# Antibody Fv mutations at the interface with a bacterial LuxR-family regulatory protein

Target sequence: MKAPIAEFSRKYSLSKREQDVLTLLVSRIVNAEEISKRLGISQNTVRIHVKNINTKVGVRSKSEILSTFIGFLGTFYDIPQDLGSDLGIPLPPSARSGVDVVETN

Starting Fv, with each chain numbered sequentially: VH: EVQLEESGPELVKPGASVKISCKASGYSFTFIPANWLRQKPGQGLEWIGWVFPAATSYNEKFKDKATLTADTSSSIVYMHLSSLTSDDNAVYFCTRTTRNGRLAYWGEGTLLTVSS VL: DILMTQTPLSLPVSLGDQASISCRSSQSLVNPFGNIKLEWYLQKPGQSPTLLIYKGSTRYSGVPDRFSGSGSGTDFTLKISRVEAEDLGVYYCFQLSPNTSTFGAGTKLEVK

Here is the predicted structure of the unmutated complex.
Amino acid sequence: MKAPIAEFSRKYSLSKREQDVLTLLVSRIVNAEEISKRLGISQNTVRIHVKNINTKVGVRSKSEILSTFIGFLGTFYDIPQDLGSDLGIPLPPSARSGVDVVETN
Amino acid sequence: EVQLEESGPELVKPGASVKISCKASGYSFTFIPANWLRQKPGQGLEWIGWVFPAATSYNEKFKDKATLTADTSSSIVYMHLSSLTSDDNAVYFCTRTTRNGRLAYWGEGTLLTVSS
Amino acid sequence: DILMTQTPLSLPVSLGDQASISCRSSQSLVNPFGNIKLEWYLQKPGQSPTLLIYKGSTRYSGVPDRFSGSGSGTDFTLKISRVEAEDLGVYYCFQLSPNTSTFGAGTKLEVK
């Protein structure tokens, strides 16, 4: 997962700390308290990093950050479409509405 | 069903610019990139670039020619082509990938003709 | 830059013949997860291209068994076991990556 995270971070101009936050999100560590402990920073600083990632990726939530990263993995690395459930992150709830997370005929 | 509707044919003068659109129906563009391709008459396919809503990548040949943008609220992607010459005469395709990166969804193509 | 070299550029056949098309990349197309990011497309006259093979050897949904892909790393082959009239057109190999994507120049499959 290291190479895709690095390439995604480069394409979206994420800072090193933002990349560290993304790495934890991809590793199923989504709780701000645990992220803050792992990185040795305050929970408010974690929240600021997540906000900055949202802005740079053009989305509004951690779930959408991960959905965008899952799309990147699928597009360029041919990773299975169920990666989101393997990561323990809820997919957006809109399969019947045609959201990009699940492609259906 | 996923369908891509490209904007209609363009006839423009040398030196002009054009903006070609590609609207997806059947699902949202938000998390899956679009690709733009070119095919000159009687020639092969050339990759121009891909676009996510907030990120792009370009073939070096087209960096000064093409600008790709996306509007996720409308499920439309755009390609702006500048400083047009007869060398830009071609059919321009938009494509969308499956979630696994396959170019499975193609527009019908937009014919661009640059003439005086 | 990844160069994709297809041979031959033109392949005349009789219907019912076997056809073989080669694609060589200047760099390995194996990604960090061991997946081969090499695809084959067919463009029939006047139509948009359609996907035949992905991951080097996997047929896309609805593609007949007479199409097969093989190869590893940098050398890839598309075979058609018995060419039919609907198989005529231009075949392209293709790779997509975050930094670059490349089509081969194409191989025109046509009747002798």

All structures and effects described here were predicted by computer, and none was confirmed by experiment.

## The aromatic patch around target Phe76 and Tyr77

Round 1 combined aspartate in place of VH Ser57 with asparagine in place of VL Leu96, and was predicted to impair binding severely. Ser57 had only grazed target Lys11, while Leu96 had rested against target Phe76. The variant could not be placed reliably on the target. A polar amide may be a poor neighbour for that aromatic ring, although either mutation could have been responsible. The starting design remained the parent sequence.

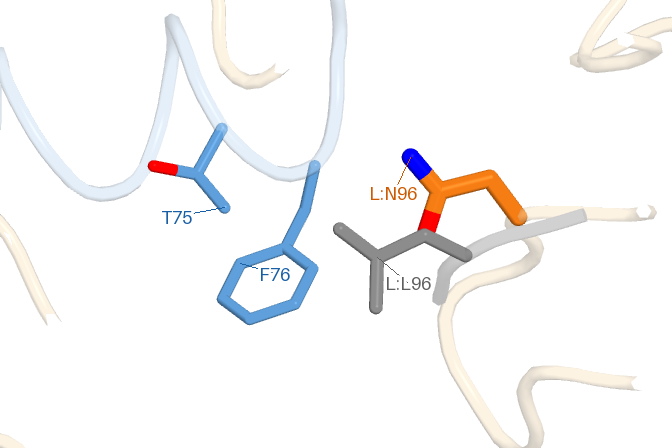
Asparagine in place of VL Leu96, overlaid on the parent's pose near target Thr75 and Phe76, with the old side chain gray, the new one orange and target residues blue. In every panel, a dashed line is a polar contact in that particular model; the text counts only contacts that most of the models share.

In round 2, serine in place of VL Asn99 was predicted to improve binding. The asparagine's hydrogen bond to target Lys11 disappeared and the serine merely brushed target Glu7, while VH Phe52 gained contact with target Tyr12. The smaller side chain may have let neighbouring loops settle more closely. This variant became the parent sequence.

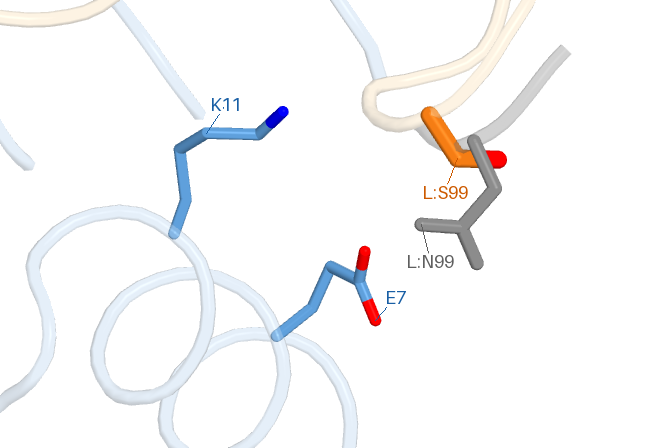
Serine in place of VL Asn99, with target Glu7 and Lys11.

Round 3 introduced leucine in place of VH Trp50 and serine in place of VH Gly101. Predicted binding was greatly impaired, and no dependable complex emerged. Trp50 had spanned target Lys11 and Phe76, and Gly101 had lain at the edge of target Gly74 and Thr75. Losing the broad indole surface or the glycine's flexibility could each explain the result. Neither mutation was kept.

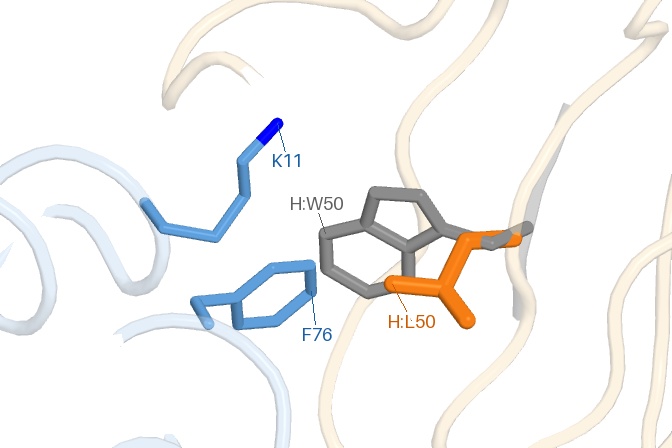
Leucine in place of VH Trp50, overlaid on the parent's pose near target Lys11 and Phe76.

Isoleucine in place of VL Pro32, in round 4, was predicted to impair binding and was discarded. The proline had lain against target Tyr77, whereas the isoleucine met target Pro4. The Fv shifted, bringing VH Phe52 and VL Lys37 against target Phe76 and taking Phe52 off target Thr68. Proline's rigid ring probably helped hold CDR-L1 against the tyrosine.

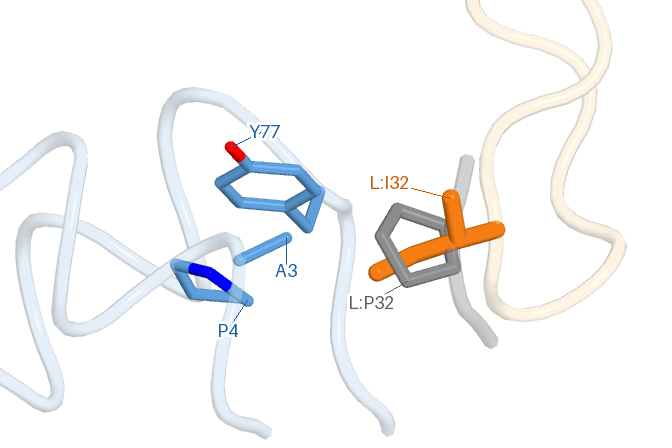
Isoleucine in place of VL Pro32, with target Ala3, Pro4 and Tyr77.

## CDR-H1, CDR-H2 and CDR-L1

Round 5 tested tyrosine in place of VH Phe31, which was predicted to improve binding and entered the parent sequence. Both rings lay on target Ser67 and Thr68, so the contacts did not explain the gain. An added hydroxyl may suit this polar stretch of helix while preserving the aromatic surface.

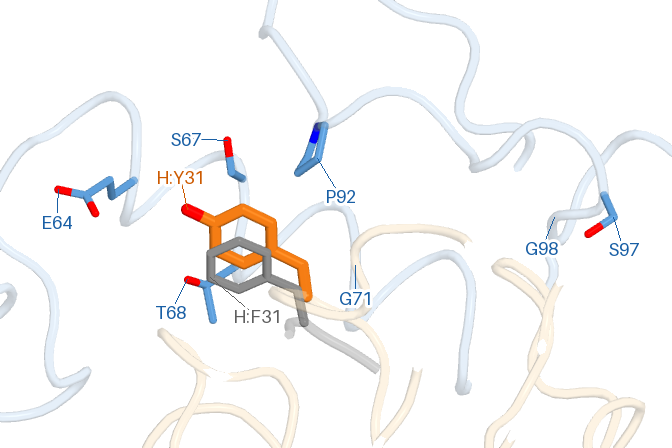
Tyrosine in place of VH Phe31, with target residues including Ser67, Thr68 and Pro92.

Lysine in place of VH Phe52 and leucine in place of VL Tyr60, together in round 6, were predicted to impair binding sharply and were dropped. The variant had no reliable placement. Phe52 had covered target Thr68 and Phe72, whereas Tyr60 had made no consistent contact. A charge on that largely nonpolar surface was therefore the likelier cause, though it was not tested alone.

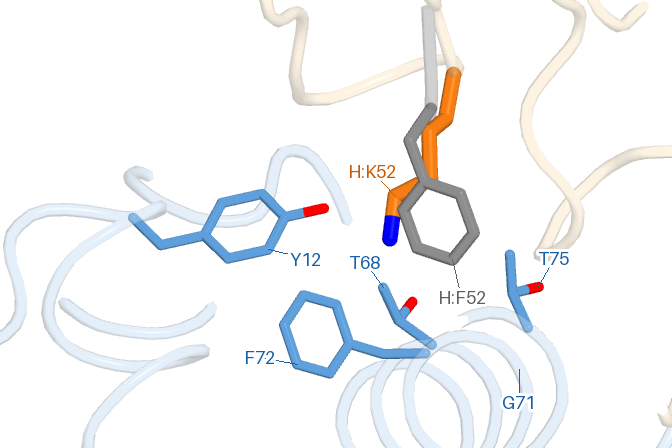
Lysine in place of VH Phe52, overlaid on the parent's pose near target Thr68, Gly71 and Phe72.

Round 7 put lysine in place of VL Pro32, and a large impairment of binding was predicted. The proline had contacted target Ala3 and Tyr77, but with lysine the model found no convincing arrangement. A long, charged side chain presumably offered neither the loop constraint nor the compact nonpolar surface of proline, which was retained.

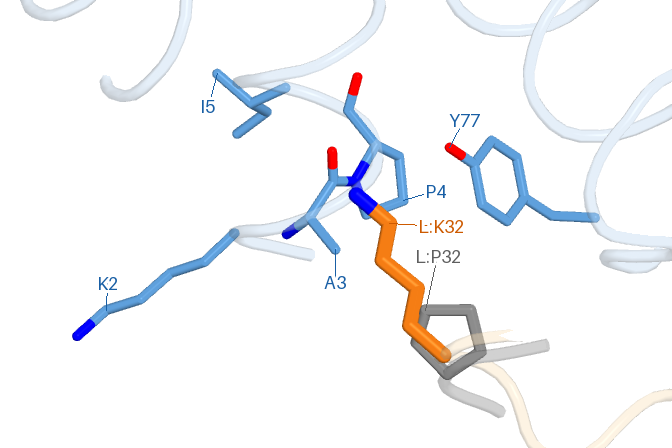
Lysine in place of VL Pro32, overlaid on the parent's pose near target Ala3, Pro4 and Tyr77.

In round 8, aspartate in place of VH Ser28 and arginine in place of VH Ala54 left predicted binding essentially unchanged. The aspartate grazed target Ser94, where the serine had lacked a steady partner. The arginine kept alanine's contact with target Val57 and reached target Gly58. VH Tyr27 also met target Ser94, and VL Pro98 met target Tyr77. These additions brought no net benefit, and the parent sequence stood.

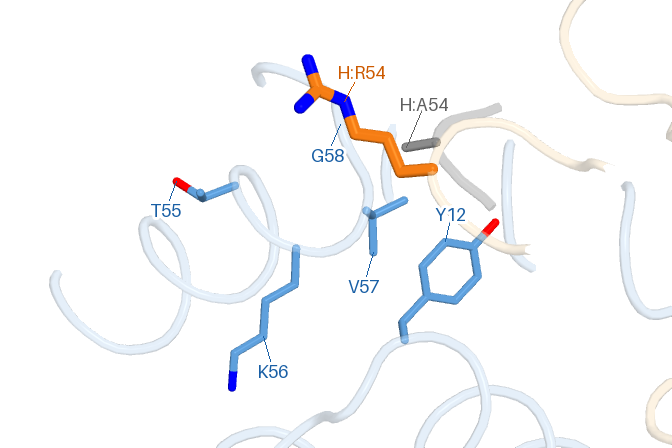
Arginine in place of VH Ala54, with target residues including Val57 and Gly58.

Round 9 again placed isoleucine in place of VL Pro32, now alongside VH Tyr31, and was predicted to impair binding severely. Contact with target Ala3 and Tyr77 gave way to contact with target Pro4. Hydrophobicity alone thus seemed unable to replace proline's shape, and the mutation was rejected.

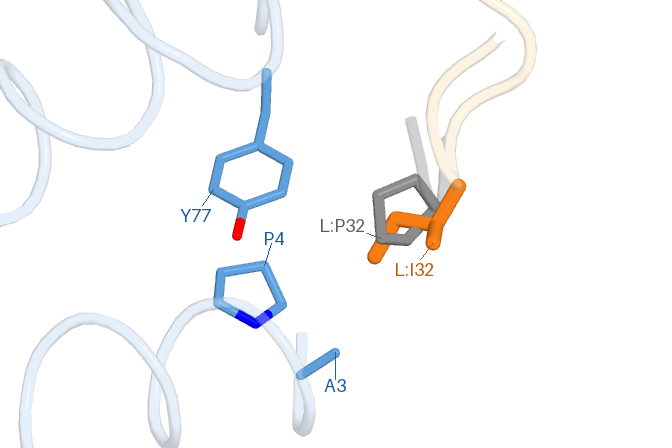
Isoleucine in place of VL Pro32, beside target Ala3, Pro4 and Tyr77.

For round 10, histidine in place of VH Tyr31 and serine in place of VH Pro33, the prediction was greatly impaired binding. The histidine kept target Ser67 but lost Thr68, and the serine only skimmed target Thr75, on which the proline had rested. As the Fv moved, VH Arg99 lost its backbone hydrogen bond to Thr75. New contacts from VH Phe52 and Gly101 did not compensate. The smaller, more polar pair probably seated CDR-H1 less well, and was not kept.

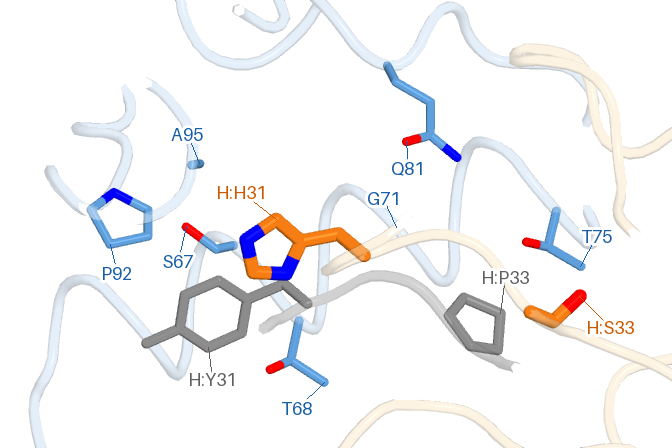
Histidine in place of VH Tyr31 and serine in place of VH Pro33, with target residues including Ser67, Thr68 and Thr75.

Round 11 paired leucine in place of VH Ile32 with glutamate in place of VH Phe52, and was predicted to impair binding markedly. The leucine grazed target Thr75, where isoleucine had had no steady contact. The glutamate left target Thr68 and Phe72 for a salt bridge to target Lys11 and a hydrogen bond to target Tyr12. The Fv shifted, and VH Tyr31 and Pro33 lost their hold on the helix. The new polar bonds apparently could not repay the lost packing, so the parent sequence was unchanged.

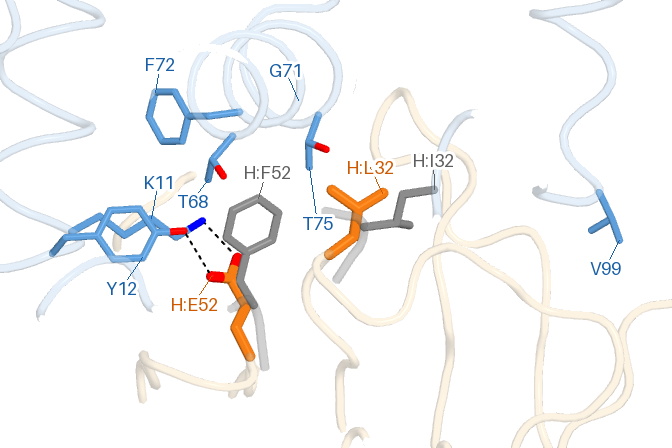
Leucine in place of VH Ile32 and glutamate in place of VH Phe52, with target residues including Lys11, Tyr12, Thr68 and Phe72.

## CDR-L3 and target Phe76

In round 12, aspartate in place of VL Leu96 and alanine in place of VL Ser97 were predicted to impair binding severely, leaving no trustworthy pose. Leu96 had pressed against target Phe76, which Ser97 had touched only lightly. Burying a carboxylate beside the ring would be costly, although the alanine's share was unknown. Both mutations were discarded.

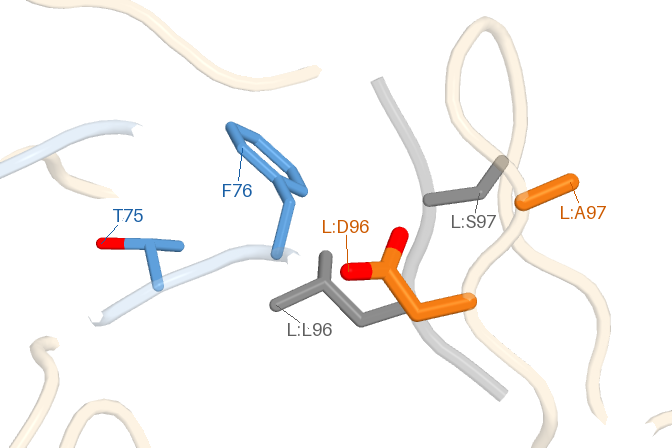
Aspartate in place of VL Leu96 and alanine in place of VL Ser97, overlaid on the parent's pose near target Thr75 and Phe76.

Round 13 tested glutamate in place of VL Leu96 alone. It was predicted to impair binding and was not adopted. The glutamate still lay against target Phe76, but VH Phe52 lost target Phe72. Because the local contact survived, the penalty plausibly came from placing a charge in nonpolar surroundings.

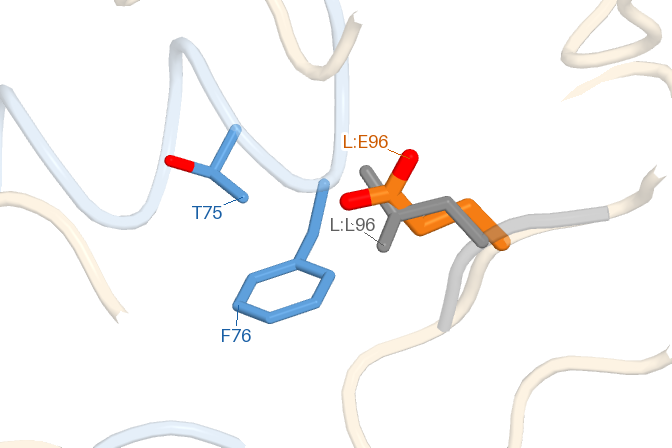
Glutamate in place of VL Leu96, with target Thr75 and Phe76.

## The target loops around Val57 and Asp78

Round 14 combined leucine in place of VH Ala54 with tyrosine in place of VL Asn35. Binding was predicted to be greatly impaired, the pose became uncertain, and neither mutation was kept. Ala54 had touched target Val57, while Asn35 had hydrogen-bonded to the backbone of target Tyr77 and contacted target Asp78. Since arginine had been accommodated at VH position 54, size alone was an unlikely explanation there. Leucine's branching or the loss of the asparagine's bond may have mattered.

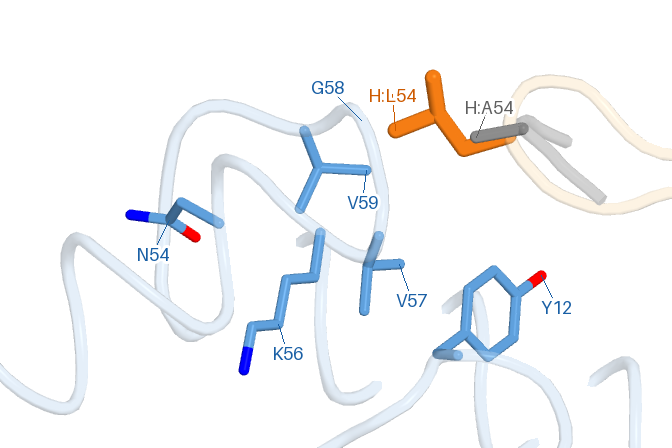
Leucine in place of VH Ala54, overlaid on the parent's pose near target residues including Val57 and Gly58.

Round 15 introduced histidine in place of VH Pro53 and arginine in place of VH Asn100, and was predicted to improve binding greatly. The histidine contacted target Val59 and Thr68 and hydrogen-bonded to the latter. A backbone bond to target Tyr12 passed from VH position 53 to Phe52, VH Ala54 gained a backbone bond to target Val57, and VL Leu96 reached target Thr75.

Where the asparagine had only skimmed the target, the arginine lay along target Asp78, Ile79 and Pro80, forming a salt bridge and a backbone hydrogen bond with Asp78. Its long chain and positive tip appeared well matched to this loop, though the two mutations' contributions could not be separated. Both entered the parent sequence.

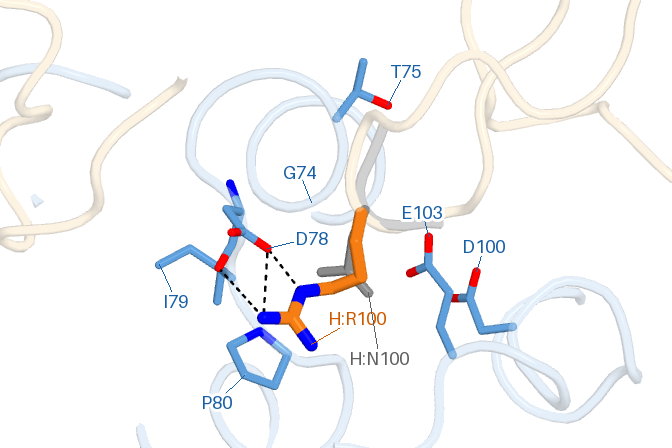
Arginine in place of VH Asn100, with target residues including Asp78, Ile79 and Pro80.

In round 16, leucine in place of VH Phe52 and lysine in place of VH Arg100 were predicted to impair binding, and both were set aside. The leucine kept target Tyr12 and Thr68 but lost Gly71 and Phe72, the latter now touched by VH Trp50. The lysine contacted target Asp78 and Pro80 without arginine's salt bridge or hydrogen bond. Bonds from VH His53 to target Thr68 and VH Arg102 to target Glu103 also vanished. Preserving hydrophobicity and charge seemed insufficient without the original shapes.

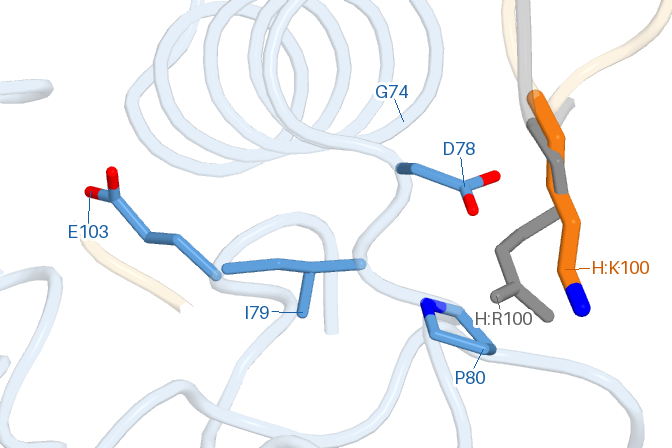
Lysine in place of VH Arg100, with target residues including Asp78, Ile79 and Pro80.

## CDR-L3 and the neighbouring target helices

Alanine in place of VH Thr56 and leucine in place of VL Ser99, in round 17, were predicted to impair binding severely and were rejected. The alanine lost threonine's light contact with target Lys11. The leucine met target Arg10, whereas the serine had brushed Glu7 and Lys11. Although VL Asn31 and Lys55 gained contacts, VH His53 left target Val59 and VH Ala54 left target Val57. Either mutation might have disturbed the seating of CDR-H2.

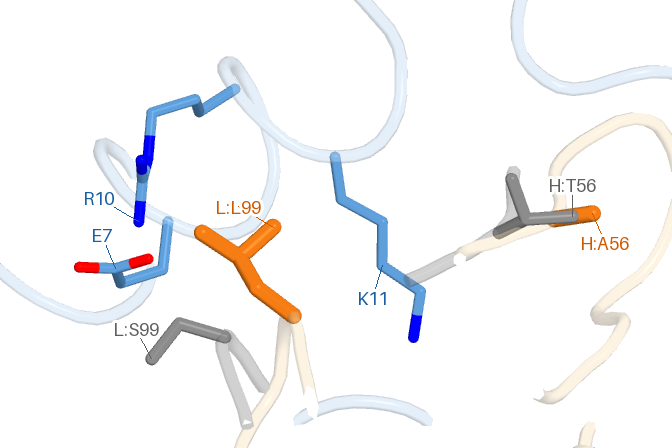
Alanine in place of VH Thr56 and leucine in place of VL Ser99, with target Glu7, Arg10 and Lys11.

Round 18 tested glycine in place of VL Leu96, with no appreciable change in predicted binding. Contact with target Thr75 and Phe76 dwindled to a light touch on Phe76. VL Phe33 also lost target Met1, and VL Lys55 lost its salt bridge to target Asp78. The contacts did not explain this tolerance, but it suggested that avoiding polar side chains here mattered more than leucine's bulk. The parent sequence was retained.

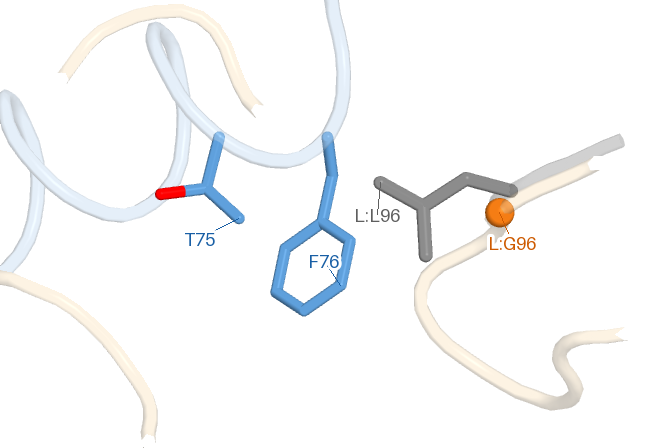
Glycine in place of VL Leu96, with target Thr75 and Phe76.

## The interface as a whole

The best design, from round 15, carried VH Tyr31, His53 and Arg100 together with VL Ser99. It had a confidently modelled interface and was predicted to bind far better than the starting Fv.

Final sequence: VH: EVQLEESGPELVKPGASVKISCKASGYSFTYIPANWLRQKPGQGLEWIGWVFHAATSYNEKFKDKATLTADTSSSIVYMHLSSLTSDDNAVYFCTRTTRRGRLAYWGEGTLLTVSS VL: DILMTQTPLSLPVSLGDQASISCRSSQSLVNPFGNIKLEWYLQKPGQSPTLLIYKGSTRYSGVPDRFSGSGSGTDFTLKISRVEAEDLGVYYCFQLSPSTSTFGAGTKLEVK

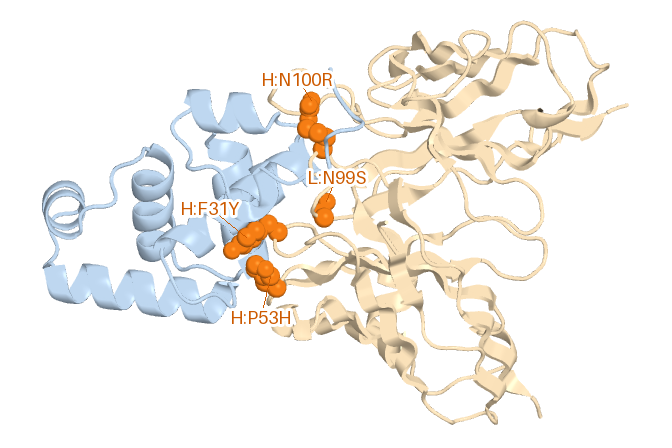
The whole final complex, with the target pale blue, the Fv pale orange and side chains differing from the start shown as orange spheres.

The predictions favored ring-shaped side chains over the target helix running from Ser67 to Tyr77: VH Tyr31 on Ser67 and Thr68, VH Pro33 on Thr75, VH Phe52 on Phe72, VH Trp50 on Phe76 and VL Pro32 on Tyr77. At the margins, they favored VH His53 beside target Val59 and Thr68 together with VH Arg100 on the target's Asp78 loop. VH Arg102 and VL Lys55 added further positive charge at Asp78, and VH Arg99, VL Asn31 and VL Lys37 bonded to the target backbone from Thr75 to Tyr77. A small serine was preferred at VL position 99.

The predictions disfavored replacing VL Pro32 and placing polar or acidic side chains at VL position 96, where leucine or glycine sufficed. Variants that removed VH Trp50 or Phe52 also fared poorly, though always with a second mutation. Overall, the favored binder kept its packing on the target's aromatic helix and added polar bonds at the edges without displacing it.